# An antibody Fv against UPF0235 protein ENN35_05665

Our target was the bacterial UPF0235 protein ENN35_05665.

Target sequence: MLHITEKNGGVIFAVRVLPRSSRSEIAGLHGGALKVRITAAPVEGKANEACVACIADFLGVPKSRVEIIAGSTAKNKRLFVAGMTRTQVESRINDL

Starting Fv, numbered sequentially along each chain: VH: QVQLQQSGAELVRPGTSVKISCKASGYTFTSMDMGWVKQRPGHGLEWIGDIWPLIGKTNYNEKFKGKATLTADTSSSTAYMQLSSLTSEDSAVYFCATYRGLKSYWGQGTTLTVSS VL: DIQMTQSSSSFSVSLGDRTTITCKASEDIEGLLAWFQQKPGNAPRLLISGDNKLHTGVPSRFSGSGSGKDYTLSITSLQTEDVATYYCQQFFGDSYTFGGGTKLEIK

Predicted starting complex, target first:
Amino acid sequence: MLHITEKNGGVIFAVRVLPRSSRSEIAGLHGGALKVRITAAPVEGKANEACVACIADFLGVPKSRVEIIAGSTAKNKRLFVAGMTRTQVESRINDL
Amino acid sequence: QVQLQQSGAELVRPGTSVKISCKASGYTFTSMDMGWVKQRPGHGLEWIGDIWPLIGKTNYNEKFKGKATLTADTSSSTAYMQLSSLTSEDSAVYFCATYRGLKSYWGQGTTLTVSS
Amino acid sequence: DIQMTQSSSSFSVSLGDRTTITCKASEDIEGLLAWFQQKPGNAPRLLISGDNKLHTGVPSRFSGSGSGKDYTLSITSLQTEDVATYYCQQFFGDSYTFGGGTKLEIK
């Protein structure tokens, strides 16, 4: 199950980034993290931009509401999404 | 531009209750958590709890359950903390702080003195 | 609740020196930590959070590092305005607990 912290005016959860994939997509859950495939090379700025874009698209929110708050140089990241509730995120995950 | 204005100093008797206010401006009040922090001399900063005004969700430090009650009035953009059954241990400066992601903004503090 | 421990309650340091302040969590907080500076009579001032993000107006002589349970705040070229008490705070758990504080004094 994805561990979702509902605080700071939004939600916080873990993401595992899989770069150099054939397409950008949410690739399921493992170890309490949301796996995210991105096509971008693992150059920090591009991978982070692609991760934020993929999550924002998946959740149906503007990219400006998505922030990487830990692990910006790592495959394992913590993301903050402003203005979403736990239930809204869980609903999107259940539709996977 | 984010501003948190707290109510003034309080001098109260033991066994009573007090309600401290924190009026927010410069942002959408419901979009950020409002947290509360206690500071006694020699005890540092203690997180009391927070409320998210959008959904009314509260979280409390276990130490303050039964002592503090957090509420918010969205029509006035004001958060409140009520402290009950006051003792001298409740004498402190209390801060409100609003949080979004990794950003926080703080009120000026409210001094509470509990004295017989 | 996650306990945050700052092992030193105070330091006396010389101007211009480098100093570090440590903060240890009772469990892995995955980098979800902030550092605050507080001077007497003032509210805490946010310095650094997350992956060493300096907040607006914070001098570059401040930096943060660490992972897992162990985190440090570094101050290089210490100046007189750095005399203050420093707190860490975690936001991994539901309770956003603080460390006990570390007071810096100048010799």

Every structure and every shift in binding described here came from computation, not from measurement.

## The heavy-chain loops facing the target

The first step made the swaps H:W52R/H:L102F (H: and L: mark the antibody's heavy and light chains, and target residues have no prefix). H:W52 had rested against E6, G9, G10, G83 and T85, and H:L102 against I69. The pair was predicted to weaken binding, so the starting design remained the running best. The variant could not be placed reliably, which left the loss of tryptophan's broad face as only a possible cause.

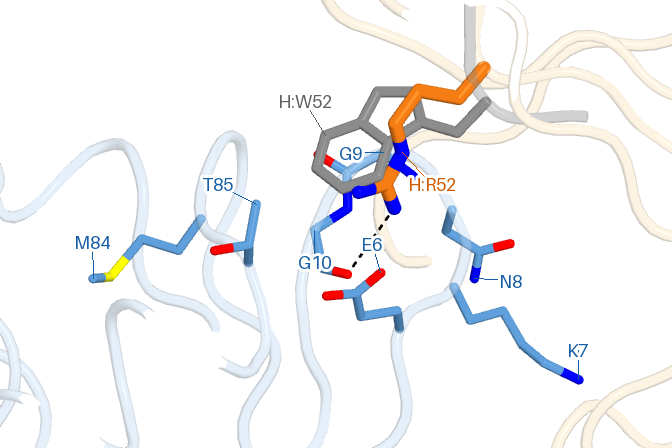
The H:W52R swap near target E6 to G10, M84 and T85, with the old side chain gray, the new one orange and target residues blue. Only one of the repeated predictions is pictured each time, with dashes for its possible hydrogen bonds; a bond that most other predictions lack is treated as absent in the text.

Next came H:D33Y/H:L102F. H:D33 had hydrogen-bonded to the backbone of N8 and G9, while the leucine touched I69. Predicted affinity was far lower, and the swaps were dropped. No trustworthy structure emerged, but a bulky ring probably could not reproduce the aspartate's close backbone bonds.

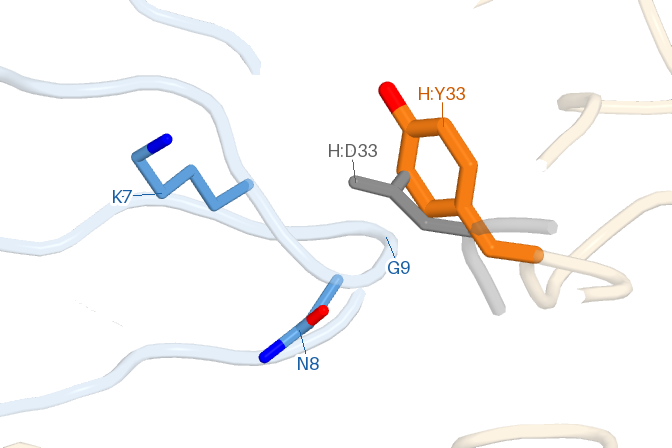
H:D33Y beside target K7, N8 and G9.

Step three was H:L102M/L:F91M. The leucine lay against I69, and L:F91 had no consistent target partner. This combination was predicted to strengthen binding and became the running best. H:M102 kept the I69 contact and L:M91 grazed N8, although H:W52 lost G83. Flexible methionines may have fitted more comfortably, but neither could be credited alone.

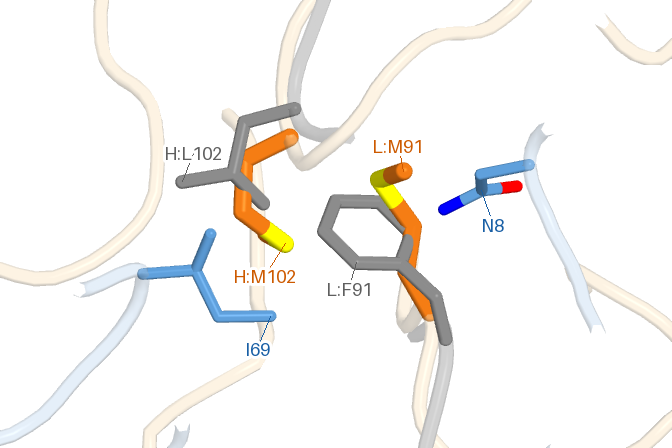
H:L102M/L:F91M with target N8 and I69.

## The aromatic residues around target N8

H:Y99R/L:L32K replaced a tyrosine that lay against N8 and a leucine that lay against I69. It was predicted to destabilize the complex severely and was set aside. The new contacts were uncertain. Plausibly, both sites were poor homes for a charge, which is costly to remove from water.

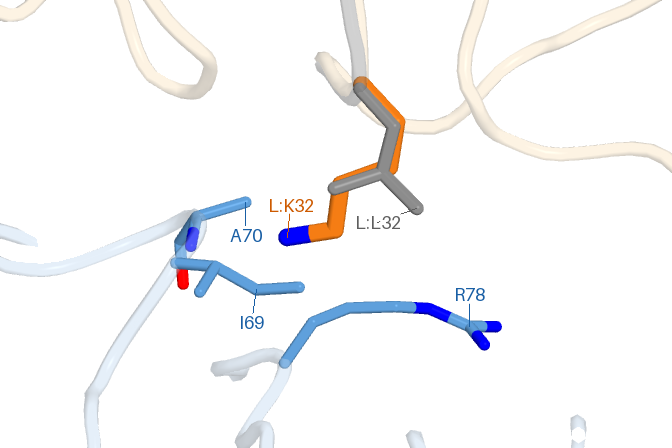
L:L32K, laid onto the earlier design's pose, near target I69, A70 and R78.

In step five, H:W52V/L:Y96F, the outgoing tryptophan had covered E6, G9 and G10, and the tyrosine had touched K7 and N8, hydrogen-bonding to the latter. The swaps were predicted to be deleterious and were not kept. Valine made no lasting contact, and phenylalanine kept the packing without the hydrogen bond. L:K53 gained a salt bridge to E67, but H:D33 lost its bond to G9 and H:K57 its bonds to E6. The original aromatics may have steadied their neighbours too.

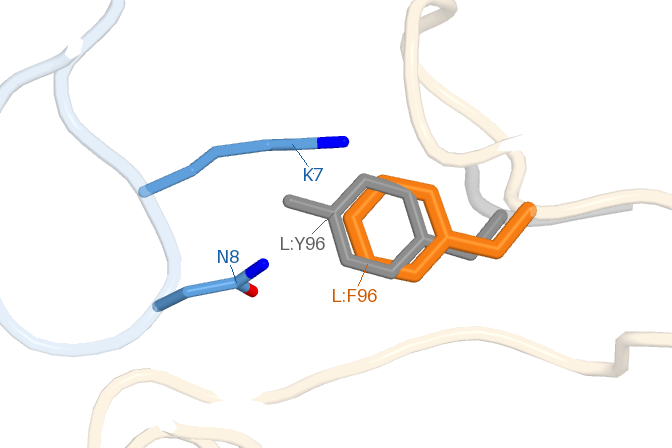
L:Y96F next to target K7 and N8.

## CDR-L2 and the target's A70 to S72 stretch

Then came H:R100F/L:D51Y. The arginine had leaned on F80. The aspartate had sat against A70, G71 and S72, hydrogen-bonding to the backbone of G71 and S72 and to the serine's side chain. Predicted affinity was much lower, and the running best stood. H:F100 reached F80 and A82, and H:W52 and H:K57 added packing, but L:Y51 had no steady partner. The extra packing apparently could not repay the lost hydrogen bonds.

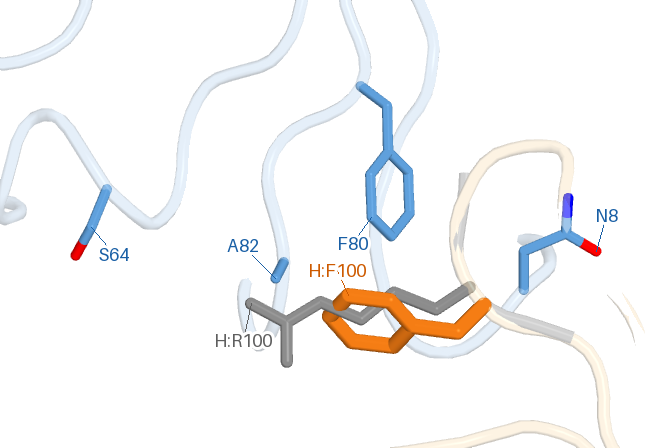
H:R100F among target N8, S64, F80 and A82.

Step seven, L:D51P, changed only that aspartate, with its hold on A70, G71 and S72. It was predicted to weaken binding and was discarded. Proline found no stable contact. That suggested the aspartate's bonds mattered in their own right, though proline might also have distorted the loop.

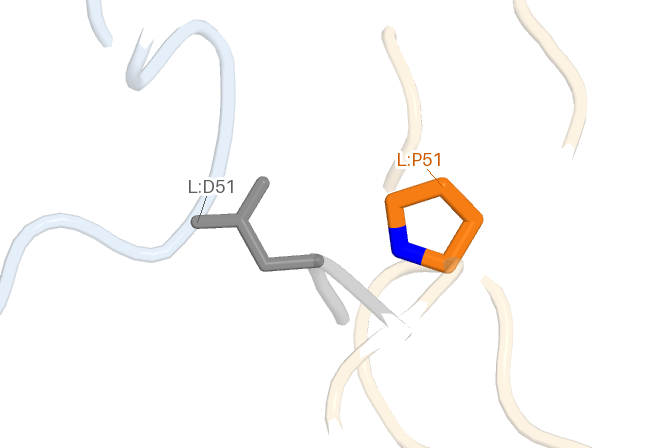
L:D51P, with the old binder laid onto the new pose and no target residue near enough to draw.

## The heavy-chain edge near target E6 and G9

Step eight introduced H:M32Y/H:K57R. The methionine had only brushed G9. The lysine had made a salt bridge with E6 and a hydrogen bond to its backbone, while sitting near the like-charged R86. These swaps were predicted to stabilize the complex, and both joined the running best. H:Y32 still just brushed G9, and H:W52 regained G83. H:R57 kept the backbone bond, without the salt bridge or the close approach to R86. Reduced repulsion may have helped, but the two swaps were not separated.

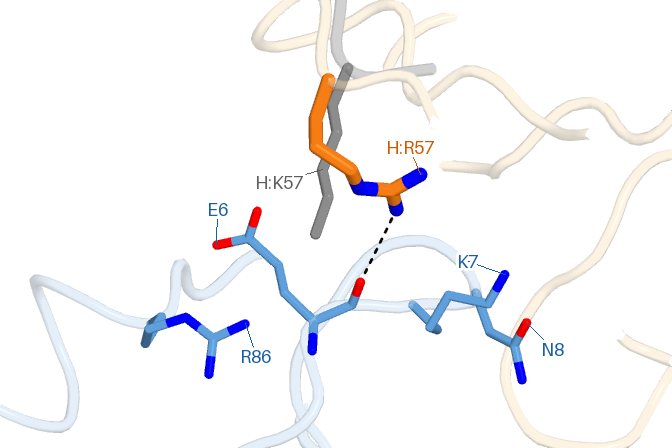
H:K57R with target E6, K7, N8 and R86.

## The CDR3 loops

H:Y99K/H:R100Y altered adjacent residues that had touched N8 and F80, respectively. It was predicted to be strongly deleterious and went no further. There was no dependable structure to explain why. Both attempts at a positive charge at H:99 had fared badly, suggesting a preference for the ring, although each came with a second swap.

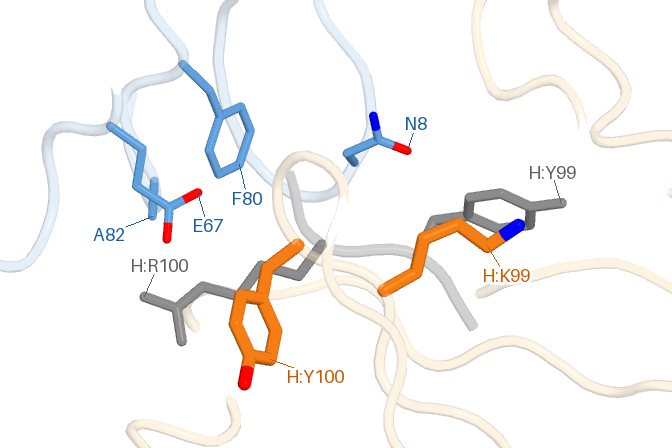
H:Y99K/H:R100Y near target N8, E67, F80 and A82.

Step ten was H:G101Y/L:G50T. H:G101 had hydrogen-bonded through its backbone to N8, and L:G50 had skimmed I69. The pair was predicted to weaken binding greatly and was rejected. New contacts were plentiful: H:Y101 met N8, I12, I69 and F80, L:T50 bonded to the backbone of I69, and CDR-H1 reached R65, A82 and G83. Yet the glycine's bonds vanished, along with the links from H:D33 to N8, H:D50 to K7 and H:R57 to E6. Added bulk probably pried that polar network apart.

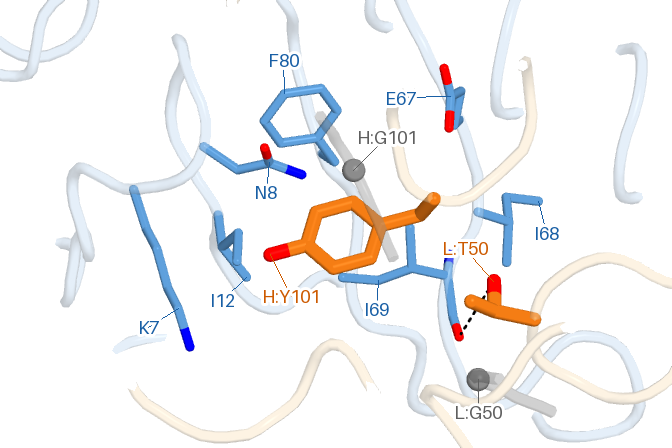
H:G101Y/L:G50T amid target K7, N8, I12, E67 to I69 and F80.

With H:G101E/L:Y96V, the same N8-bonded glycine changed together with the tyrosine that touched K7 and bonded to N8. Predicted affinity was far below that of the running best, which stayed in place. The binding geometry was unresolved. Glutamate may have crowded a tight spot, and valine offered neither ring nor hydroxyl.

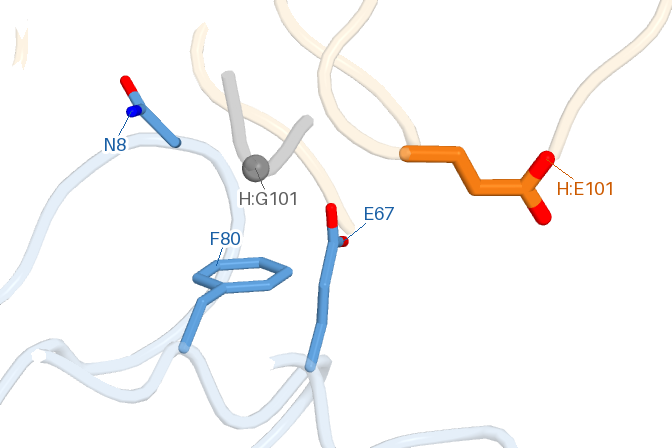
H:G101E, laid onto the earlier design's pose, with target N8, E67 and F80.

H:G101L/L:Y96Q put different chemistry at those same two partners of N8. It was predicted to destabilize the complex sharply and was also dropped, with no reliable placement to inspect. Aromatic, acidic and aliphatic replacements for H:G101 had now all accompanied large losses. Lack of room was a reasonable inference, though none was tried alone.

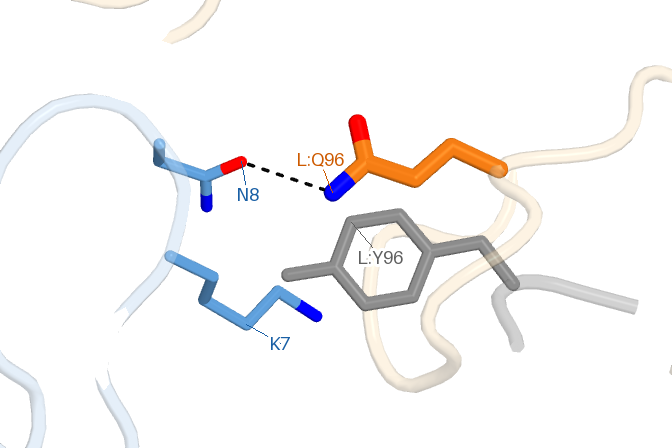
L:Y96Q beside target K7 and N8.

Step thirteen, H:M102L/L:F92S, exchanged the methionine against I69 and a phenylalanine in glancing contact with R78. Predicted affinity was lower, so both residues stayed as they were. Leucine still touched I69, while serine had no regular partner. The result was consistent with a preference for methionine, but the contacts explained little, and losing the phenylalanine could equally have been responsible.

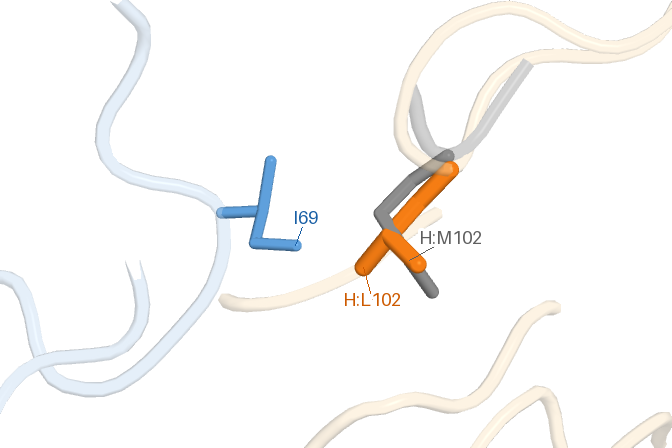
H:M102L against target I69.

## CDR-H1 and CDR-H2 along target E6 to G9

The single swap H:Y32G removed a ring that had only grazed G9. It was predicted to be beneficial and was carried forward. Glycine lightly touched N8 and G9, and H:R100 came away from F80. Those contacts did not explain the gain. Perhaps glycine let the loop settle around neighbouring H:D33, in which case the tyrosine may simply have been a passenger in step eight.

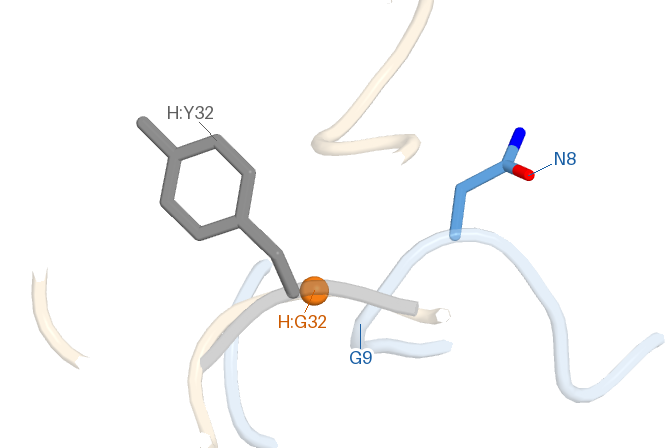
H:Y32G near target N8 and G9.

H:S31P/H:R100K changed two residues with only faint contacts, the serine to N8 and G9 and the arginine to N8. The swaps were predicted to weaken binding substantially and were not adopted. Lysine lay against F80 and proline made no steady contact, while the antibody shifted and H:G101 lost its backbone-to-backbone bond with N8. Either swap might have reshaped a loop that positioned more important residues.

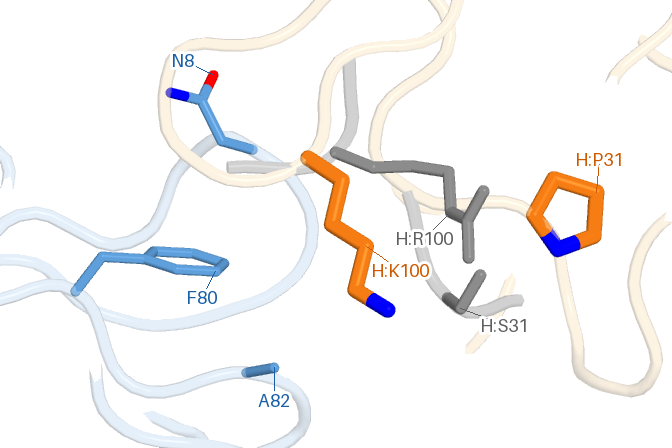
H:S31P/H:R100K with target N8, F80 and A82.

In step sixteen, H:D33E/H:D50T, the first aspartate had nestled against K7 and N8 and bonded to the backbone of N8 and G9. The second had formed a salt bridge with K7. Predicted affinity was much lower, leaving the running best unchanged. Glutamate held N8 but not G9, and threonine lost K7. Contacts appeared elsewhere with A82, G83 and K7, but H:W52 left G83 and T85, and H:Y99 left N8. Both reach and charge seemed to matter here.

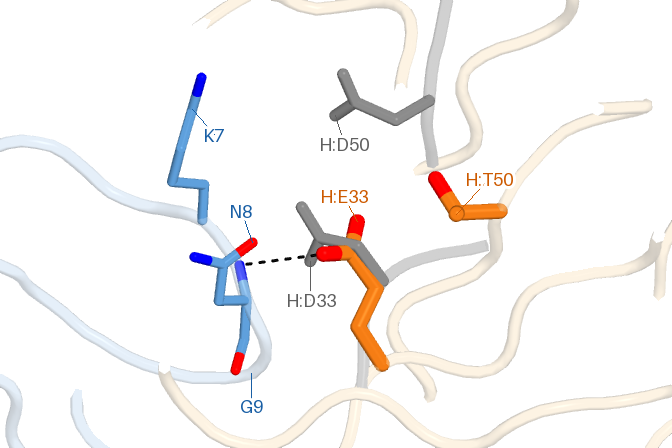
H:D33E/H:D50T alongside target K7, N8 and G9.

H:R57H/H:N59A replaced the arginine bonded to the backbone of E6 and an asparagine that skimmed E6 and K7. It was predicted to be highly deleterious and was not retained. The variant's position on the target was uncertain, but the shorter histidine may have been unable to reach that backbone.

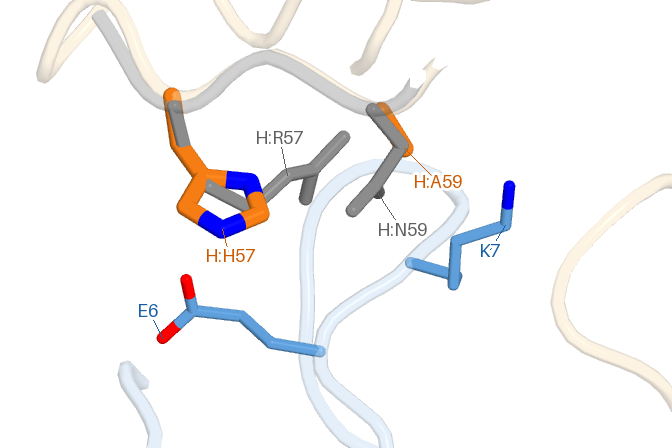
H:R57H/H:N59A, laid onto the earlier design's pose, near target E6 and K7.

## The interface as a whole

The overall best design came from step fourteen and carried H:M32G/H:K57R/H:L102M/L:F91M relative to the start. Its predicted affinity was far higher than that of the starting Fv, and its interface was modelled with confidence.

Final sequence: VH: QVQLQQSGAELVRPGTSVKISCKASGYTFTSGDMGWVKQRPGHGLEWIGDIWPLIGRTNYNEKFKGKATLTADTSSSTAYMQLSSLTSEDSAVYFCATYRGMKSYWGQGTTLTVSS VL: DIQMTQSSSSFSVSLGDRTTITCKASEDIEGLLAWFQQKPGNAPRLLISGDNKLHTGVPSRFSGSGSGKDYTLSITSLQTEDVATYYCQQMFGDSYTFGGGTKLEIK

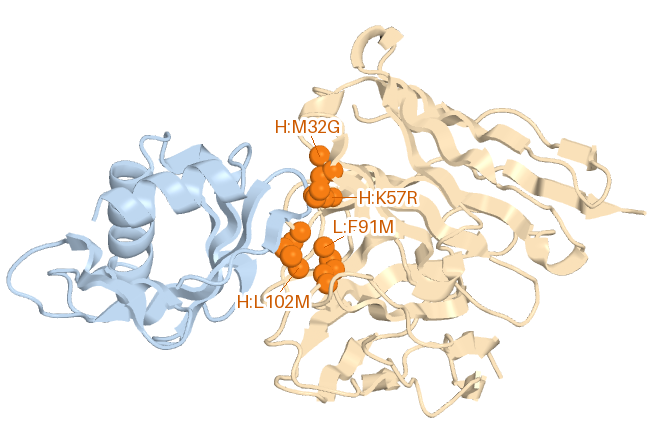
The whole final complex, with the target pale blue, the binder pale orange and side chains that differ from the start as orange spheres.

So what did this target want? The predictions favored a close polar grip on E6 to G9. That meant aspartate at H:33 for the target backbone, an acid at H:50 for K7, and glycine at H:101, whose backbone bonded to N8. Around these sat a broad aromatic at H:52, tyrosines at H:99 and L:96, and a long hydrogen-bond donor, here arginine, at H:57. Glycine was preferred to tyrosine at H:32.

Around I69, they favored nonpolar side chains, leucine at L:32 and methionine at H:102, the latter introduced together with methionine at L:91. Aspartate at L:51 secured G71 and S72. Salt bridges from L:E30 to R78 and L:K53 to E67 completed the patch, though neither position was varied.

The predictions argued against bulk at H:101, positive charges in place of packing residues, and trading established hydrogen bonds for extra surface contact. Since most swaps came in pairs, the firmest single-residue preferences were aspartate over proline at L:51 and glycine over tyrosine at H:32.